Ranking nanobody variants against a copper ion binding protein

The starting design was a 121-residue nanobody set against a copper ion binding protein from Gammaproteobacteria, with CDR2 on the target's helices and CDR3 reaching toward the neighboring loops. All structures and binding changes here were computed by a predictive model, not measured.

Target sequence: MQTTTLTVDGMHCQGCVQIVQNVIEQQTGVKGCSVSLADKQARIAHDAETVSSEALAQAVQDAGYAAAPA

Starting nanobody: EVQLVESGGGLVKPGGSLRLSCAASGFTFSIAGMAWFRQAPGKEREFVSAITRHGLTAYVDSVKGRFTISRDNAKNSLYLQMNSLRAEDTAVYYCAARTYDRRTGESSEYWGQGTLVTVSS

Here is the predicted structure of the unmutated complex.
Amino acid sequence: MQTTTLTVDGMHCQGCVQIVQNVIEQQTGVKGCSVSLADKQARIAHDAETVSSEALAQAVQDAGYAAAPA
Amino acid sequence: EVQLVESGGGLVKPGGSLRLSCAASGFTFSIAGMAWFRQAPGKEREFVSAITRHGLTAYVDSVKGRFTISRDNAKNSLYLQMNSLRAEDTAVYYCAARTYDRRTGESSEYWGQGTLVTVSS
């Protein structure tokens, strides 16, 4: 179990937060995700052997949001 | 000029089905993240579904199993198949697009004007 924090930019409303959270939570190997609009961050508990931190960032980027490990 | 034009809305009885379409132009559709949002009278706009450029989908829990998002990059079109419709699905449905350019770090967000879906007896 690994916890990854991504910085996420481009979220301007709770709808954006919902998209980012749903995209992350639907990745195989994600155990939990908390997305903060105020902090511009997603905190993700995941099985690192199933899904890497880089893959999580890529998934967020594919939804149209800037994302990188913090 | 970016345009997102929704169609396919209308009046339908509970339990019925509708298919929404969104025709996109003015940007590279195949690299955009696409989404549907909806807004019922007197309520905030809420997320319904999203699909990434690679086809990964997301849904709000209330529509999961009833709605299916899809995209056709060759036709620059986004779709929402809505089955088992309920009165609470009544809303204006909006198509949205977001792009992120890894080279520049820039993102953009675009919205359609909406199509009305009314679910009523």
């Amino acid at each position: 179990m690994q916890t990854t924090t991504l910085t996420v930019d481009g979220m301007h409303c709770q709808g954006c937060v919902q998209i980012v959270q749903n995209v992350i939570e639907q990745q195989t190997g994600v155990k939990g995700c908390s997305v903060s609009l105020a902090d511009k961050q997603a905190r993700i508990a995941h099985d690192a052997e199933t899904v890497s931190s880089e893959a999580l960032a890529q998934a967020v980027q594919d939804a149209g949001y800037a994302a990188a490990p913090a | 000029e970016v345009q997102l034009v929704e169609s396919g809305g209308g009046l339908v009885k509970p339990g019925g089905s509708l298919r929404l379409s969104c025709a996109a132009s003015g940007f590279t559709f195949s690299i955009a993240g696409m989404a549907w949002f909806r807004q019922a009278p007197g309520k905030e706009r809420e997320f319904v579904s999203a699909i990434t450029r690679h086809g990964l989908t997301a849904y709000v829990d209330s529509v999961k199993g009833r709605f299916t998002i899809s995209r056709d990059n060759a036709k620059n079109s986004l779709y929402l198949q809505m089955n088992s419709l309920r009165a609470e699905d009544t809303a204006v449905y909006y198509c949205a697009a977001r792009t992120y350019d890894r080279r520049t770090g820039e993102s953009s967000e675009y919205w359609g004007q909406g199509t009305l879906v009314t679910v009523s007896s």

Numbering runs sequentially along each chain, not by an antibody scheme. In CDR2, the binder's A50, R53 and L56 rested on target I19, D62 and V23, respectively. In CDR3, R98 hydrogen bonded to the backbone of target G10 and leaned on Y65, while Y100 covered target Q61, G64, Y65 and A66. Binder R102 met target Q58 and Q61 and formed a salt bridge with D62. Each variant was compared with the reference, the best design up to that point.

1. Against the target, the R98F+T99I variant was predicted to perform better than the starting design. Binder F98 gave up the arginine's hydrogen bond to target G10 and settled against C16, I19, G64 and Y65, a largely nonpolar patch suited to an aromatic ring. Binder position 99 only grazed target G64 either way, and binder R53 gained a backbone hydrogen bond with target D62. Neither edit could take sole credit, and both were carried forward.

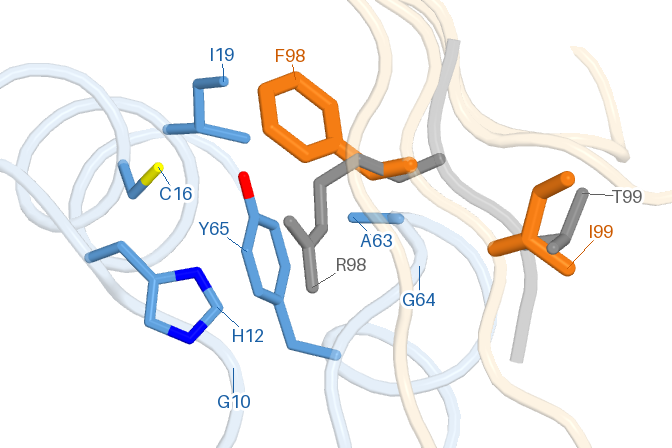
R98F+T99I near target C16, I19, G64 and Y65, with old side chains in gray, new ones in orange and target residues in blue. Each close-up shows one of several predicted models, with close polar atoms joined by dashes; the text counts only contacts that most of the models share.

2. Carrying R53Y+F98K, the binder was expected to attach less firmly. Binder Y53 still touched and hydrogen bonded to target D62, but without the backbone-to-backbone bond or a positive charge. Binder K98 reached the backbone of target G10 while letting go of C16 and I19. Either trade could have been the costly one, and the reference stayed as it was.

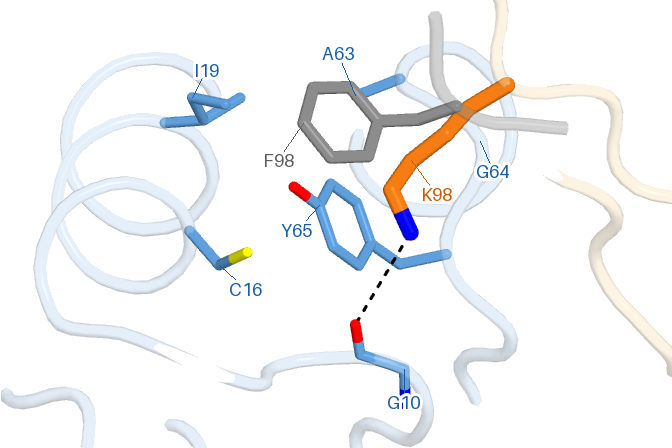
F98K with target G10, C16, I19, G64 and Y65.

3. Owing to H54R+R102D, the modelled complex strengthened greatly. In CDR2, R54 kept the histidine's contact with target D62 and added a salt bridge to it. In CDR3, D102 lost the arginine's hydrogen bonds to target Q58 and Q61 and found no lasting partner. The new charge pair was one plausible explanation, though removing R102 might also have helped. This variant became the reference.

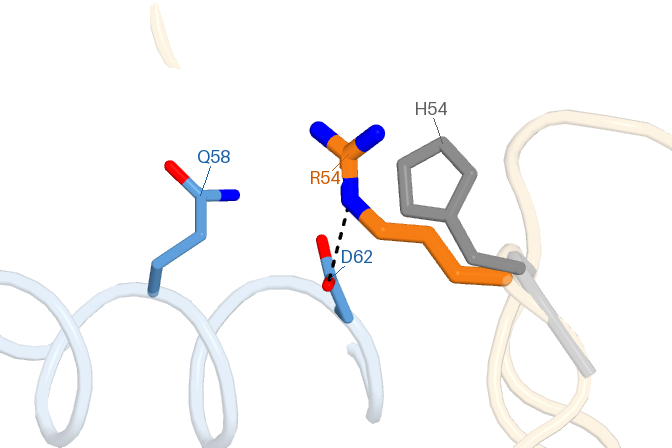
H54R beside target Q58 and D62.

4. The predicted effect of G33V on binding was strongly negative. This CDR1 glycine had only brushed target D62 and A63, and valine made similarly faint contact with I19 and A63. Elsewhere, CDR3 gained contacts with target D9, G10 and H12, but binder R53 came off target D62 and binder L56 off target V23. The added bulk seemed to shift the nanobody at CDR2's expense, and the edit was dropped.

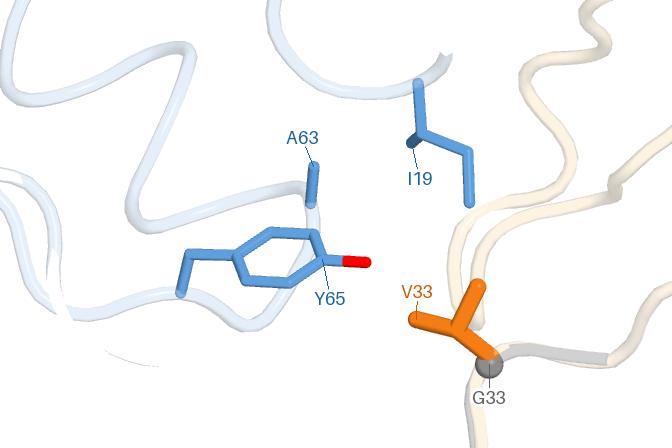
G33V near target I19, A63 and Y65, with the old binder laid onto the new pose.

5. On this prediction, G33N+I99L would make binding much weaker. Binder G33 and I99 had both made only glancing contact with the target, and the variant could not be placed reliably enough to read new contacts. A second poor result with a side chain at position 33 suggested that space there was tight, although I99L may have contributed. Neither edit was kept.

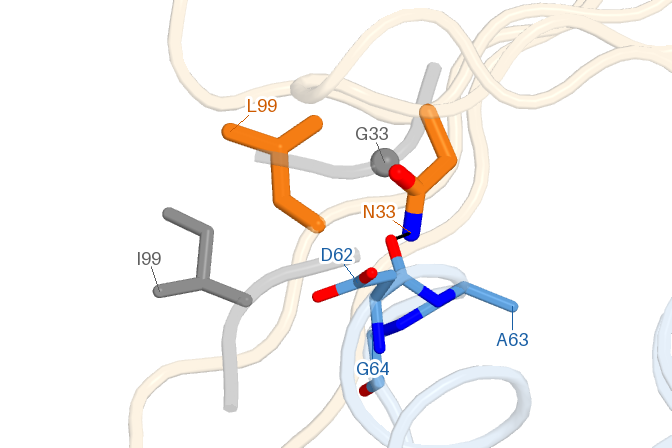
G33N+I99L with target D62, A63 and G64.

6. The R53H+F98W variant performed far worse than the reference in the prediction and was set aside. Binder R53 had held target D62, and binder F98 had fitted against target C16, I19, G64 and Y65. Tryptophan may have been too large for that patch, or histidine a poor substitute beside the aspartate, but with no trustworthy pose these remained guesses.

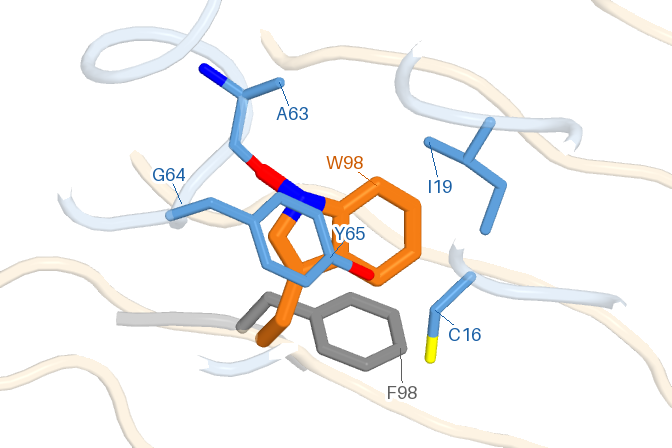
F98W with target C16, I19, G64 and Y65.

7. Carrying T52L, the binder was expected to hold on much less firmly. In CDR2, leucine touched the same target residues as threonine: V23, D62 and A63. However, binder L56 lost target V23, and binder E109 lost its hydrogen bond to target H12. The longer, wholly nonpolar side chain apparently disturbed the fit beyond its own site, so T52 stayed.

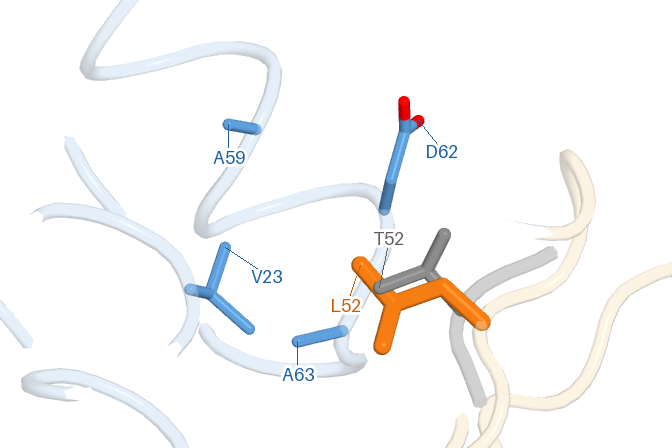
T52L among target V23, A59, D62 and A63.

8. With T52I+Y100L, the computed complex weakened sharply. Both new side chains kept their predecessors' partners, with binder L100 still lying over target Q61, G64, Y65 and A66. The losses ran along CDR2, where A50 left target I19, L56 left target V23, and the T57 backbone lost its hydrogen bond to target Q26. This resembled the disruption from T52L, though losing the aromatic ring may also have mattered. The reference was unchanged.

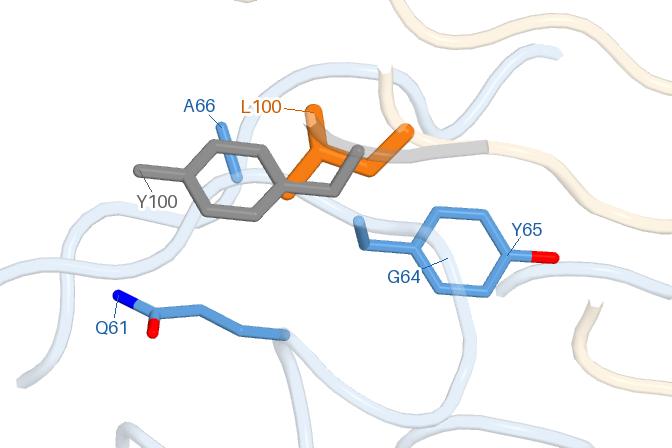
Y100L with target Q61, G64, Y65 and A66.

9. The modelled effect of T52V+L56V on binding was heavily negative. Binder V52 kept target D62 and A63 but no longer met V23, and the shorter V56 lost its own hold on that residue. Uncovering this hydrophobic spot on the target helix was a likely cost. Valine is close to threonine in size, so the missing hydroxyl at position 52 was another suspect. Both edits were discarded.

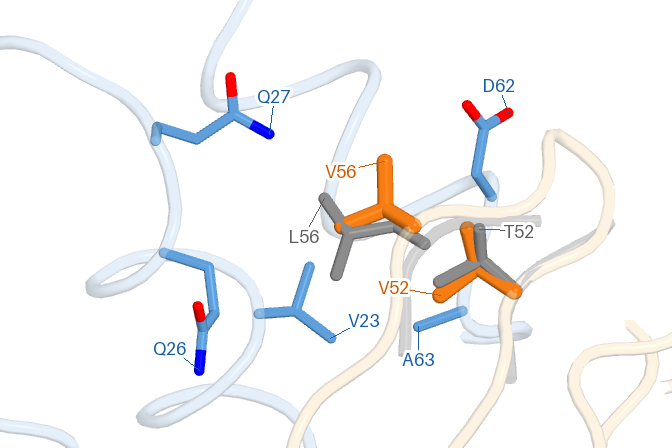
T52V+L56V with target V23, Q26, Q27, D62 and A63.

10. By this prediction, A35Y+S107H would leave binding far weaker. Binder A35, in CDR1, had lain just within reach of target I19, while S107, in CDR3, had skimmed target D9, G10, G64 and A66. No dependable arrangement emerged for the variant, so crowding by the two rings was only a possible cause. The small residues were retained.

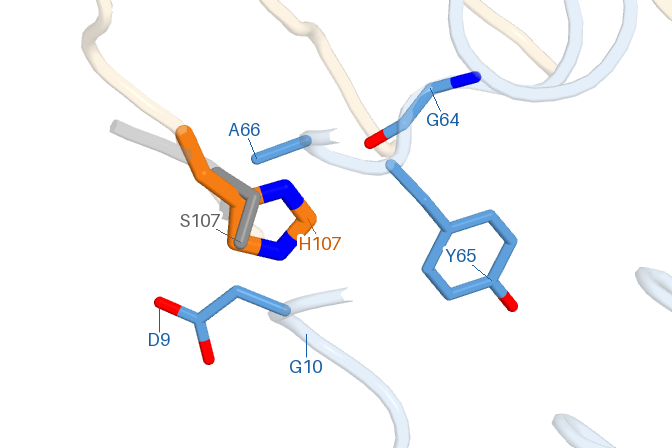
S107H near target D9, G10, G64, Y65 and A66.

11. Against the target, the R54G+F98R variant was computed to perform on par with the reference. Binder G54 lost the salt bridge to target D62, while binder R98 exchanged target C16 and I19 for a hydrogen bond to the G10 backbone, keeping G64 and Y65. Evidently neither R54 nor F98 was indispensable. These edits may have offset each other, or the earlier gains may have owed something to T99I and R102D. The reference kept R54 and F98.

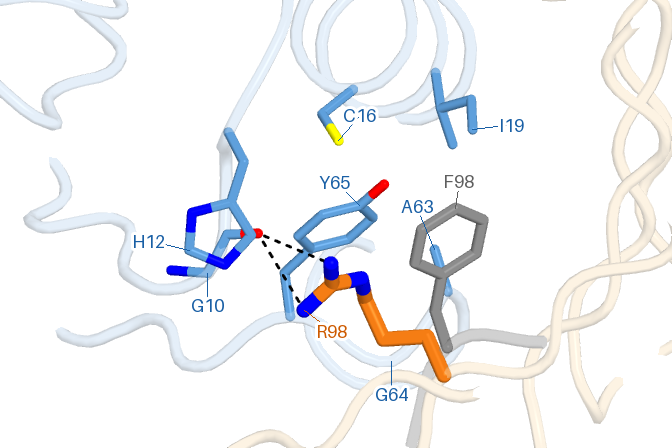
F98R with target G10, C16, I19, G64 and Y65.

12. Carrying R53L+I99D, the binder was predicted to attach far less firmly. Binder L53 preserved the backbone bond and packing with target D62, and D99 remained at the fringe of target G64. Other CDR2 contacts rearranged around target V23, Q26 and Q27, while binder F98 lost target G64 and binder Y100 lost target Q61. Removing a positive charge and adding a negative one may have suited the region around D62 poorly. The pair was not adopted.

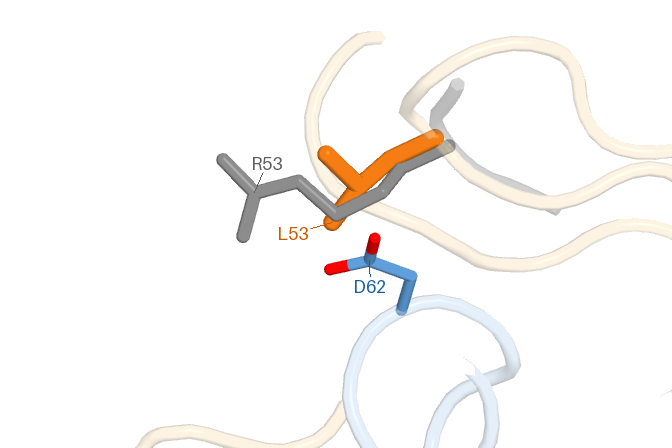
R53L beside target D62.

13. Owing to A58V, the predicted complex became much stronger. In CDR2, alanine had reached only target N22, whereas valine lay against N22, V23 and Q26. Its branched side chain probably filled spare room along that helix face, outweighing the lost contact between binder F98 and target I19. As a lone edit it could be credited with the gain, and it joined the reference.

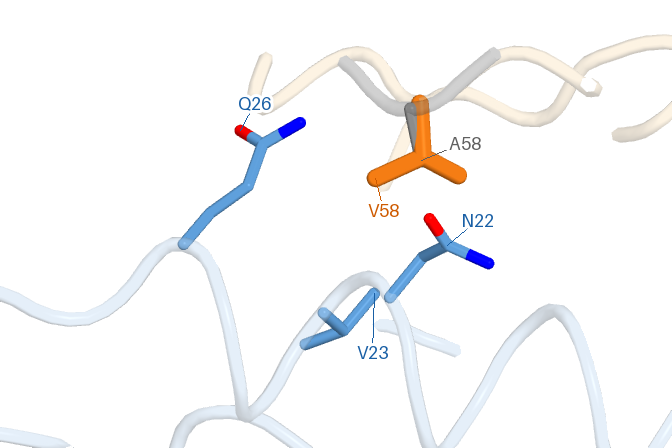
A58V with target N22, V23 and Q26.

14. The computed effect of Y100K on binding was negative. Binder K100 still met target Y65 and A66 but gave up Q61 and G64, and the return of binder F98 to target I19 did not compensate. A flat ring likely covered this stretch better than a slender, charged chain could. Y100 remained.

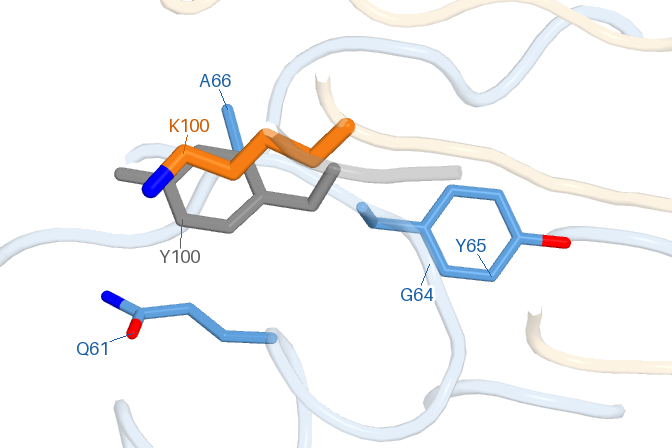
Y100K with target Q61, G64, Y65 and A66.

15. On this prediction, V58D+F98R would make binding weaker. Binder D58 hydrogen bonded to target N22 but lost V23 and Q26, while binder R98 swapped target C16 for G10. Binder S107 picked up target G64 and Y65, and binder E109 stopped packing against target H12. Since F98R had been tolerated alongside R54G, losing the valine's coverage was the likelier cause. Neither edit went forward.

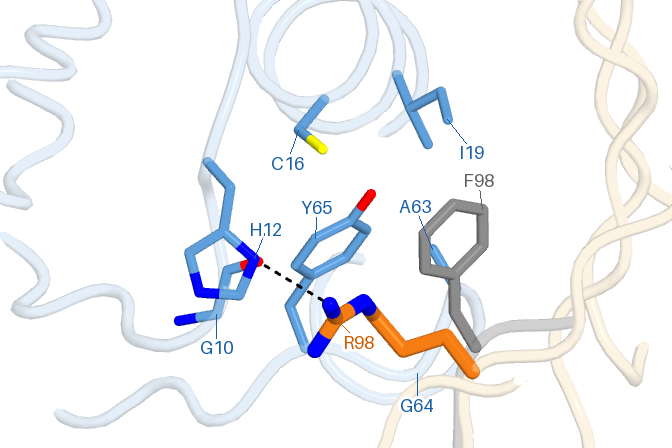
F98R among target G10, H12, C16, G64 and Y65.

16. The Y59H variant was predicted to perform about as well as the reference. Tyrosine and histidine alike made only marginal contact with target N22, so this CDR2 side chain probably contributed little to the interface. The reference retained Y59.

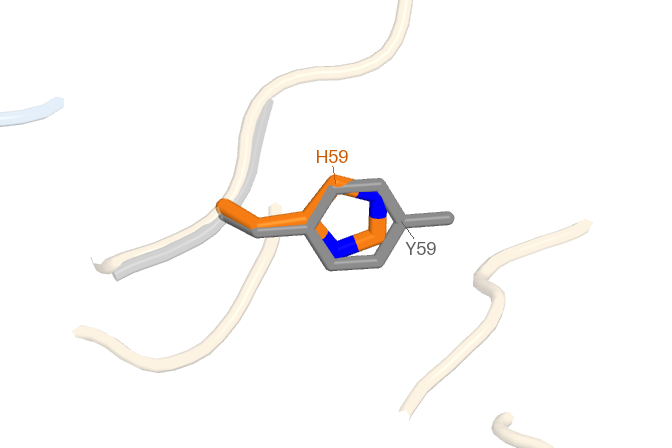
Y59H, with no target residue close enough to be drawn.

The best design overall was variant 13, which carried R98F+T99I+H54R+R102D+A58V relative to the start. It was predicted to bind far better than the starting nanobody, with a confidently modelled interface.

Final nanobody: EVQLVESGGGLVKPGGSLRLSCAASGFTFSIAGMAWFRQAPGKEREFVSAITRRGLTVYVDSVKGRFTISRDNAKNSLYLQMNSLRAEDTAVYYCAAFIYDDRTGESSEYWGQGTLVTVSS

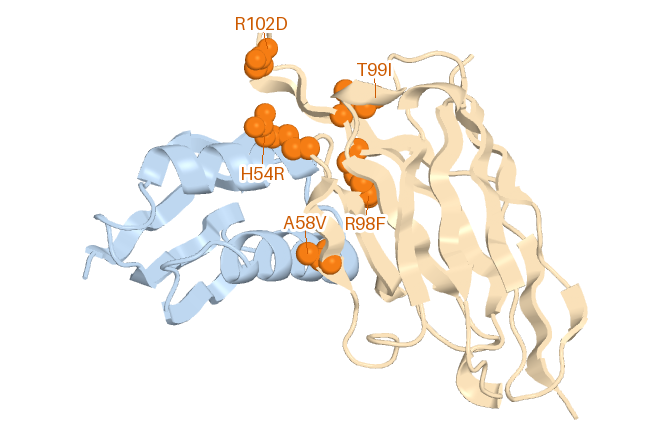
The whole final complex, with the target in pale blue, the binder in pale orange and the side chains that differ from the start as orange spheres.

Taken together, the predictions favored close, mostly nonpolar coverage of the target helix running from G15 to Q26. The binder's framework residues F37 and F47 joined A50 around target I19, L56 rested on target V23, and the T57 backbone bonded to target Q26. The clearest gain came from a small, branched hydrophobe at binder position 58. Around target D62, the favored arrangement was threonine at binder position 52 with arginines at 53 and 54, both forming salt bridges in the final model, although R54 was dispensable in one pairing.

In CDR3, the predictions favored tyrosine at position 100, spread across target Q61 and G64 to A66, while binder E109 hydrogen bonded to target H12. Binder position 98 accommodated phenylalanine against target C16 and Y65 or, in one combination, arginine reaching target G10. Binder I99 and D102 arrived in improved variants, but their scant contacts left their roles unexplained.

The predictions argued most directly against valine at binder position 33, leucine at 52 and lysine at 100, and every variant that replaced G33 or T52 fared far worse. Paired edits also cautioned against replacing R53, shortening L56, putting rings at 35 and 107, lysine or tryptophan at 98, or aspartate at 58 or 99. In these models, the target favored a binder that kept its tight spots small and its CDR2 seated on both V23 and D62.